The starting design was an antibody Fv, modelled against an AraC-type arabinose-binding/dimerisation domain-containing protein from Actinomycetes.

Target: MLIRLDDPPAVANVGVGVHGTTGLRDVFELPDLWQLHLYGYAAELTVGDTTHAIRPGRVSLIPPGARVEYRYRGRSEHLYAHFSAPGRARRAAYP

Starting design: VH: QVQLQQSGAELVKPGASVKLSCKASGYTFTDLVIQWVKQRPGQGLEWIGEIQAANGNTNYNQKFKGKATLTVDTSSSTAYMQLSSLTSEDSAVYYCANTFFEDDYWGQGTTLTVSS VL: DVVMTQTPLSLPVSLGDQASISCRSSQSLQGAFGINYLHWYLQKPGQSPKLLIYKGSKRFSGVPDRFSGSGSGTDFTLKISRVEAEDLGVYFCSQDDYLPITFGGGTKLEIK

Computed backbone of the complex, before any changes:
């Protein structure tokens, strides 16, 4: 993962996300924003053909335009920040 | 190495409660999702529910709500399942397992016999 | 609940035969990226279940290449190309795409 550290990110949202209460799968894509998640639950995160384990206390950093699928194991609560990273950093980032 | 060690066989009377244990070793216990599975002869495998060790969050199969209660004790790296109001239908082998993500760790099973 | 229907219930074979076991789910187990959340286990007498094939077609560590899984969506097949004595036991399919996790009724692979 490569991001520019000399340009501060512009935070668009912060909050608490709650998922998995009505359905166990969600698909997300934010075309213009990075997503930082701090997880309090066990779940799976899939990007393309690669699946990652989500565990309490872990974080992820999802680049703009990445399409991801979460598989939750019931009520799933995480902290999030959505932000833009101005400058020339163009590489995809995953946790 | 990685091991789920279950408590020994139980013989109990109808109407009683029992608490089965599942001790984990060779893991970071708070990484585990401890699942419980019932197996009666001729009835296959039934998922009872699960508990996330790090936060105590549970999911129950609706069939077992009110029958099973799942807990963890992180200080002893042990998961527990309490079964209440026992009947002969509760006689089975009970497994604890962690099959979250790509794991395949199963305890050896605990035989519960409910007999008058 | 997702119903997992397994056939046959009993599969008598001679050693060296090919064996084929079917599993059907009442709902698609395929995710947005084409991953199938269907798994195959073998339970030998007196033992706990052990994972053979995960995500429809991937062999678990240490599983011989005579085991293969195929299918997608709602229809899945486990094949054993040449049955050996150590392959005997009860095979279960399982899905973990929906809660509760559910299992097929099992297929007993046994000698004729």
């Amino acid at each position: 993962m490569l991001i520019r550290l000399d340009d501060p990110p512009a935070v668009a949202n912060v909050g608490v996300g709650v998922h998995g209460t009505t359905g166990l799968r969600d698909v997300f894509e934010l075309p213009d924003l990075w997503q930082l998640h701090l997880y309090g639950y066990a779940a799976e995160l899939t990007v393309g053909d690669t699946t990652h384990a989500i565990r309490p206390g872990r974080v992820s950093l999802i680049p703009p335009g990445a399409r991801v699928e979460y598989r939750y194991r019931g009520r799933s609560e995480h902290l999030y920040a959505h932000f833009s990273a101005p400058g020339r950093a163009r590489r995809a980032a995953y946790p | 190495q990685v091991q789920l060690q279950q408590s020994g066989a139980e013989l109990v009377k109808p109407g009683a409660s029992v608490k089965l244990s599942c001790k984990a070793s060779g893991y970071t216990f708070t990484d585990l999702v401890i699942q419980w599975v019932k197996q009666r002869p001729g009835q296959g495998l039934e998922w009872i529910g699960e508990i996330q060790a790090a936060n105590g969050n549970t999911n129950y199969n609706q069939k077992f709500k009110g029958k099973a209660t799942l807990t963890v004790d992180t200080s002893s790296s042990t998961a527990y399942m309490q079964l209440s109001s026992l009947t002969s239908e509760d006689s089975a082998v009970y497994y604890c397992a962690n099959t979250f993500f790509e794991d395949d760790y199963w305890g050896q099973g605990t035989t519960l016999t409910v007999s008058s | 609940d997702v119903v997992m229907t397994q056939t046959p219930l009993s599969l008598p074979v001679s050693l060296g035969d090919q064996a084929s076991i079917s599993c059907r789910s009442s709902q698609s187990l395929q995710g947005a990226f084409g991953i199938n959340y269907l798994h195959w286990y073998l339970q030998k007498p007196g033992q706990s279940p052990k994972l053979l094939i995960y995500k429809g077609s991937k062999r678990f560590s240490g599983v011989p290449d005579r085991f293969s899984g195929s299918g997608s969506g709602t229809d899945f097949t486990l094949k054993i190309s040449r049955v050996e004595a150590e392959d005997l036991g009860v095979y279960f399919c399982s899905q973990d795409d929906y809660l509760p996790i559910t299992f097929g009724g099992g297929t007993k692979l046994e000698i004729k």

Residues are numbered sequentially along each chain, not by an antibody convention. Heavy-chain F100 and F101 lay against the target around A42–E44, while light-chain F33 covered a patch including T46 and R67–E69. Heavy-chain E50 formed a salt bridge with target R73, and light-chain D96 and D97 engaged R71 and R25. All structures and outcomes described here were computed, and none was checked by experiment.

The first candidate combined heavy-chain F100E with light-chain Y98L and was inferior by the score. F100 had packed against target A42, A43, R55 and R73, whereas Y98 only grazed L24 and R25. The mutant could not be placed reliably. Losing the F100 ring was the likelier cause, though neither mutation was tried alone.

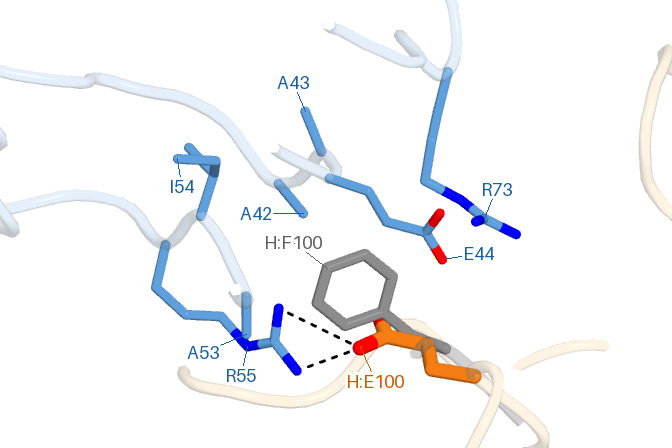
Heavy-chain F100E near target A42, A43, R55 and R73, with the old side chain gray, the new one orange and target residues blue. These views use one predicted model apiece and draw its polar contacts as dashes; the text follows the consensus of the predictions, so the two can differ.

Heavy-chain D31T and A54S, together with light-chain F33Y and Y98R, lowered predicted affinity. T31 lost the backbone hydrogen bond to target R55, S54 stayed against P56, and R98 found no steady partner. Y33 hydrogen-bonded to target R67 but covered less of the surrounding patch, and light-chain D97 lost its salt bridge to R71. The new hydrogen bond apparently did not repay these losses.

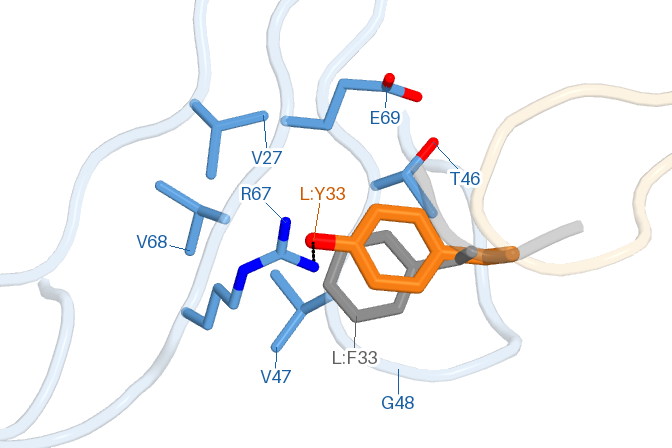
Light-chain F33Y beside target T46, R67, V68 and E69.

With heavy-chain E50Q alone, the modelled interaction got stronger. A salt bridge to target R73 gave way to a hydrogen bond with that residue's backbone. Heavy-chain V33 now packed against R73, Q52 shifted from target A42 to the backbone of R75, and D31 formed a salt bridge with R55. A neutral amide costs less to desolvate than a carboxylate, which may have favored this arrangement. This candidate became the template, the basis for subsequent mutations.

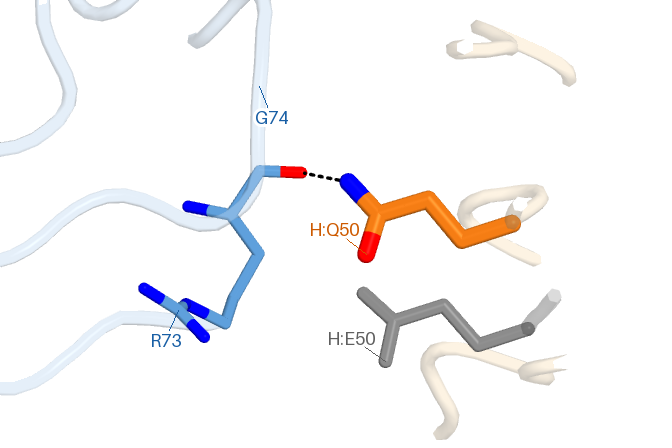
Heavy-chain E50Q next to target R73 and G74.

The reversal, heavy-chain Q50E, accompanied by heavy-chain D104N, was predicted to be harmful. The salt bridge to target R73 returned, but heavy-chain Q52 and N57 lost their hydrogen bonds to the R75 backbone. Position 104 made no steady contact in either form, so the result supported a preference for glutamine at 50.

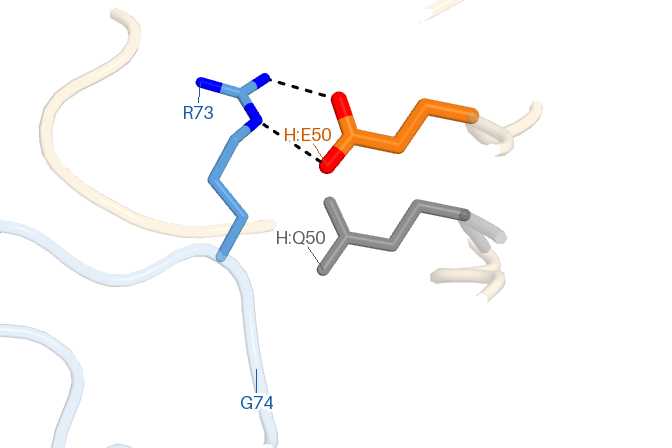
Heavy-chain Q50E with target R73 and G74.

Heavy-chain A54Y with light-chain G31R, A32S and D97L was predicted to destabilize the complex greatly. In the template, A54 rested on target P56, G31 lay near R25 and E69, the A32 backbone bonded to E69, and D97 paired with R25. No dependable pose emerged. Crowding at the small residues and loss of the acidic partner for R25 were both plausible causes.

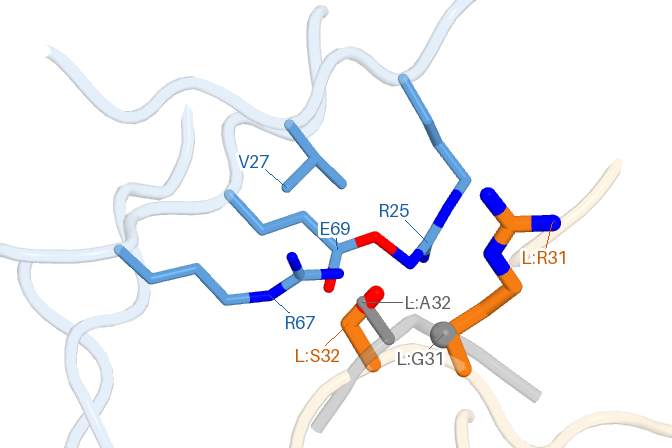
Light-chain A32S and G31R near target R25, V27, R67 and E69.

Light-chain Y37S left predicted affinity about the same. The tyrosine had packed against target R25 and R71, and serine hydrogen-bonded to both instead, suggesting an even trade. The template kept Y37.

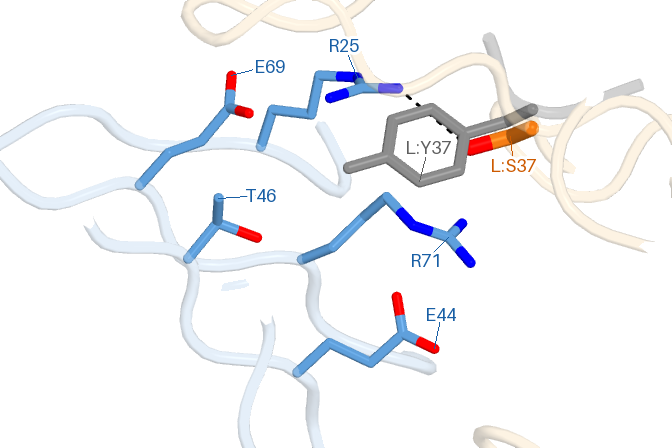
Light-chain Y37S with target R25 and R71.

Pairing heavy-chain N59L and F101Y weakened the modelled interaction. L59 packed against target R73 and G74, which asparagine had scarcely reached, and Y101 kept the ring's contacts while adding hydrogen bonds to E44 and T51. However, heavy-chain Q52 released target R75, light-chain K55 lost its salt bridge to E44, and light-chain D96 lost its backbone bond to R73. These losses may have outweighed the local gains.

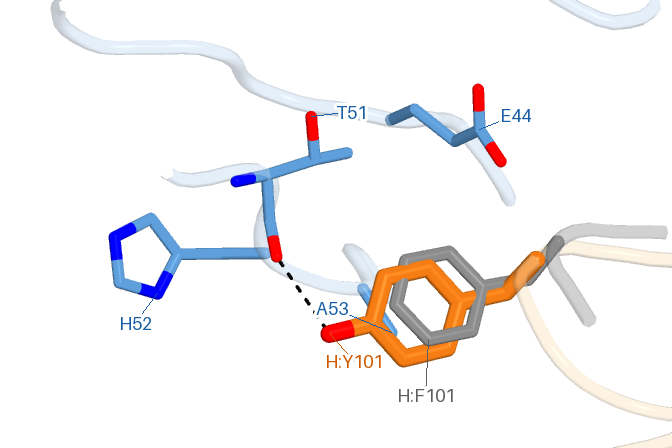
Heavy-chain F101Y against target E44, T51, H52 and A53.

The candidate carrying light-chain A32K and K55N was inferior by the score. K32 preserved the backbone bond to target E69 and added packing on V27, but N55 made no steady contact where lysine had paired with E44. Removing that complementary charge was the simplest explanation.

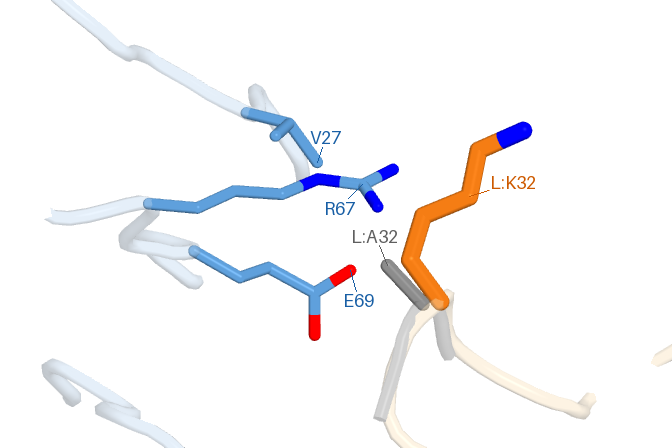
Light-chain A32K near target V27, R67 and E69.

Heavy-chain T30V and light-chain G31S together were predicted to stabilize the complex. V30, like threonine, only brushed target P56. S31 packed against R25 and hydrogen-bonded to E69, both of which glycine had hardly touched, while light-chain F33 shifted toward target V27. The small hydroxyl side chain probably supplied the benefit, and both mutations entered the template.

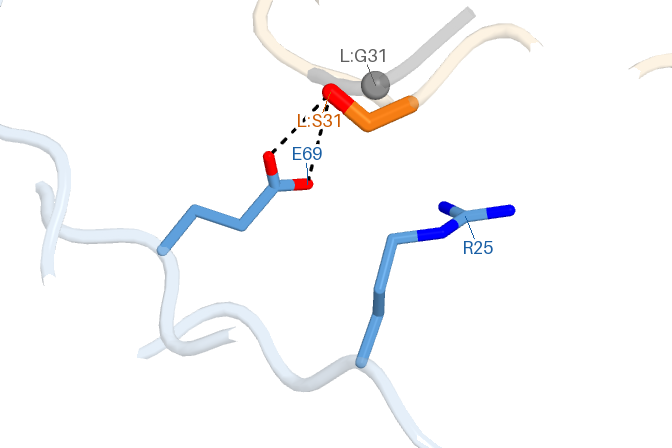
Light-chain G31S beside target R25 and E69.

Light-chain I35L was predicted to be harmless but brought no gain. Both isomers packed against target T46, so their branching seemed to matter little. Isoleucine was retained.

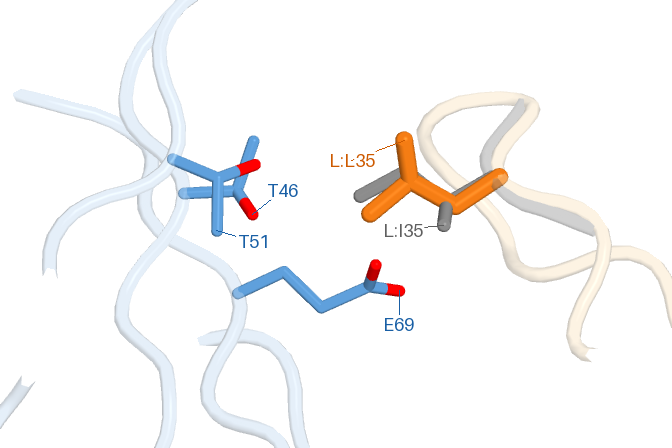
Light-chain I35L next to target T46.

Predicted affinity was far lower with heavy-chain V33Y and N57H plus light-chain S31D and F33W. Although Y33 gained contact with target A42, H57 lost the hydrogen bond to the R75 backbone. D31 replaced the hydrogen bond to target E69 with a close approach of like charges, and W33 no longer packed on T46 or V68. Repulsion and poorer fit could both have contributed.

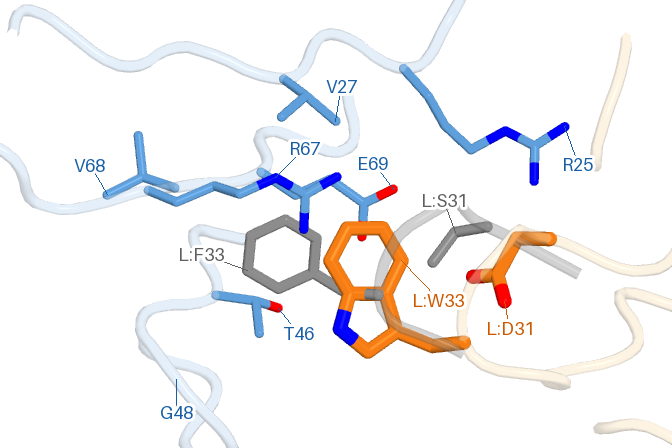
Light-chain F33W and S31D near target R25, T46, R67, V68 and E69.

Light-chain Q30L and L99F made no appreciable difference to the score. Position 30 remained at the fringe of target R25. F99 extended leucine's contact with target L24 to R73 and G74, yet this broader packing brought no evident advantage, and the template was unchanged.

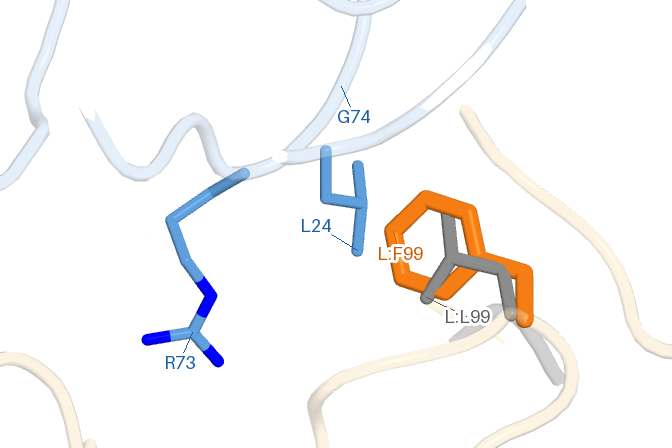
Light-chain L99F with target L24, R73 and G74.

The modelled interaction became much weaker with light-chain F33E and D96W. E33 formed a salt bridge with target R67 but gave up most of the ring's packing, and neighboring A32 lost its bond to E69. W96 lost both the salt bridge and the backbone bond to target R71. Each mutation thus removed a likely anchor.

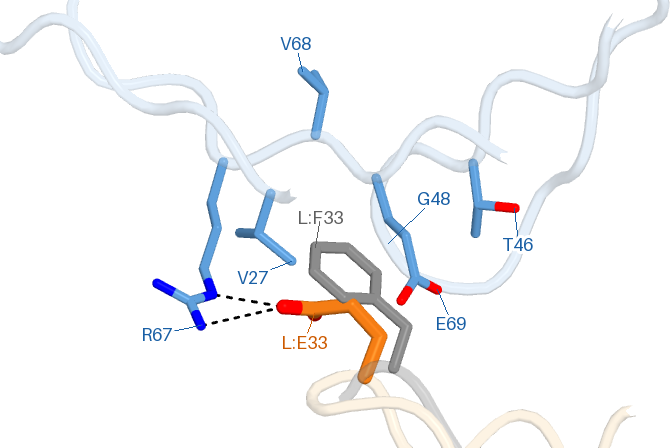
Light-chain F33E beside target T46, R67, V68 and E69.

Heavy-chain E102D with light-chain Q30L, L99F and I101D was superior by the score. L30 and F99 behaved as before. D101 formed a salt bridge with target R73 where isoleucine had made no steady contact, and heavy-chain Q50 and Q52 gained hydrogen bonds to the same residue. D102 came close to the like-charged target E44, and the heavy-chain phenylalanines lost some packing. Since Q30L and L99F had been neutral together, I101D was the most plausible source of the gain, though it was not isolated. All four were carried forward.

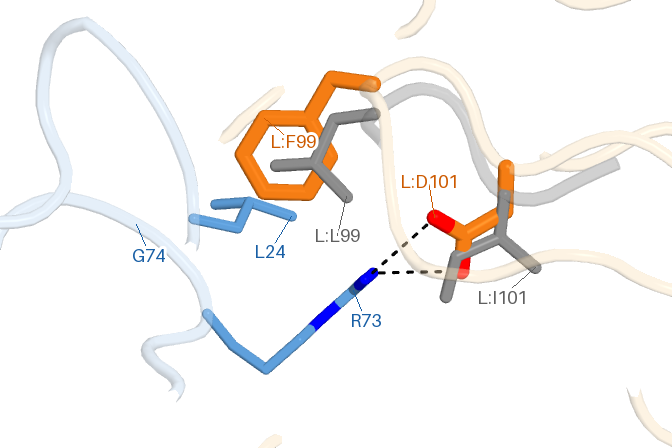
Light-chain L99F and I101D around target L24, R73 and G74.

Light-chain S31N with K55H was predicted to destabilize the complex. N31 still hydrogen-bonded to target E69, but H55 offered E44 only a hydrogen bond in place of a salt bridge, and heavy-chain packing shifted nearby. As with K55N, loss of the positive charge was a reasonable suspect.

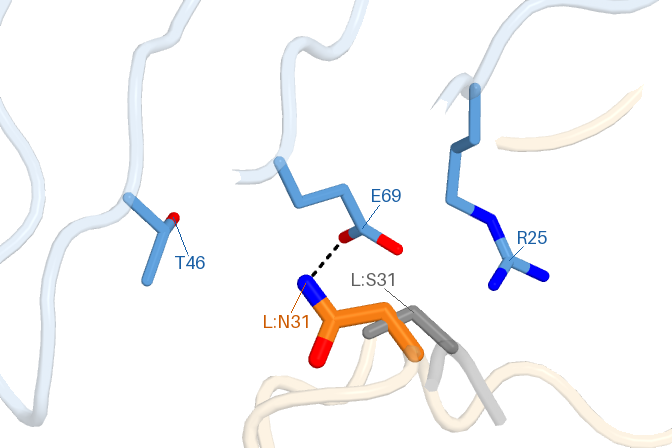
Light-chain S31N near target R25 and E69.

The best design carried heavy-chain T30V, E50Q and E102D and light-chain Q30L, G31S, L99F and I101D. It was far superior to the start by the score, with a confidently modelled interface.

Final design: VH: QVQLQQSGAELVKPGASVKLSCKASGYTFVDLVIQWVKQRPGQGLEWIGQIQAANGNTNYNQKFKGKATLTVDTSSSTAYMQLSSLTSEDSAVYYCANTFFDDDYWGQGTTLTVSS VL: DVVMTQTPLSLPVSLGDQASISCRSSQSLLSAFGINYLHWYLQKPGQSPKLLIYKGSKRFSGVPDRFSGSGSGTDFTLKISRVEAEDLGVYFCSQDDYFPDTFGGGTKLEIK

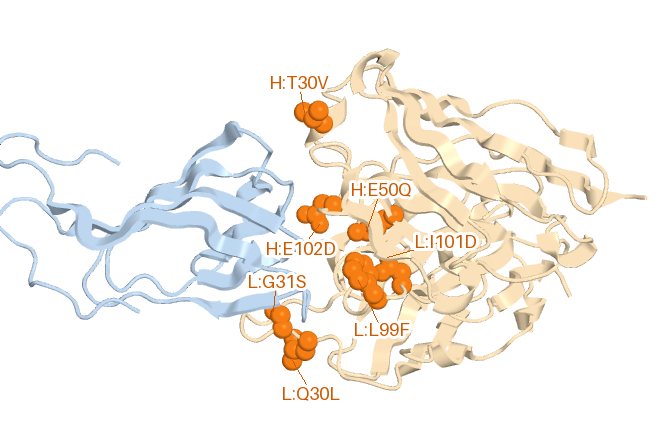
The final complex, with the target pale blue, the binder pale orange and side chains differing from the start shown as orange spheres.

The predictions favored a binder that met this target's arginines with well-placed acids: light-chain D97 for R25, D96 for R71 and D101 for R73. At heavy-chain 50, neutral glutamine was preferred, alongside Q52 and N57 bonding to the target backbone at R73 and R75. The target's acids were best served by a small hydrogen-bond donor at light-chain 31 for E69 and lysine at light-chain 55 for E44. Phenylalanines at light-chain 33 and heavy-chain 100 and 101 supplied the main packing, while light-chain 35 and 37 tolerated the substitutions tried. Much of this evidence came from combined mutations, but it argued against replacing those phenylalanines, putting a charge at light-chain 31, or giving up the salt bridges to R25, R71 and E44.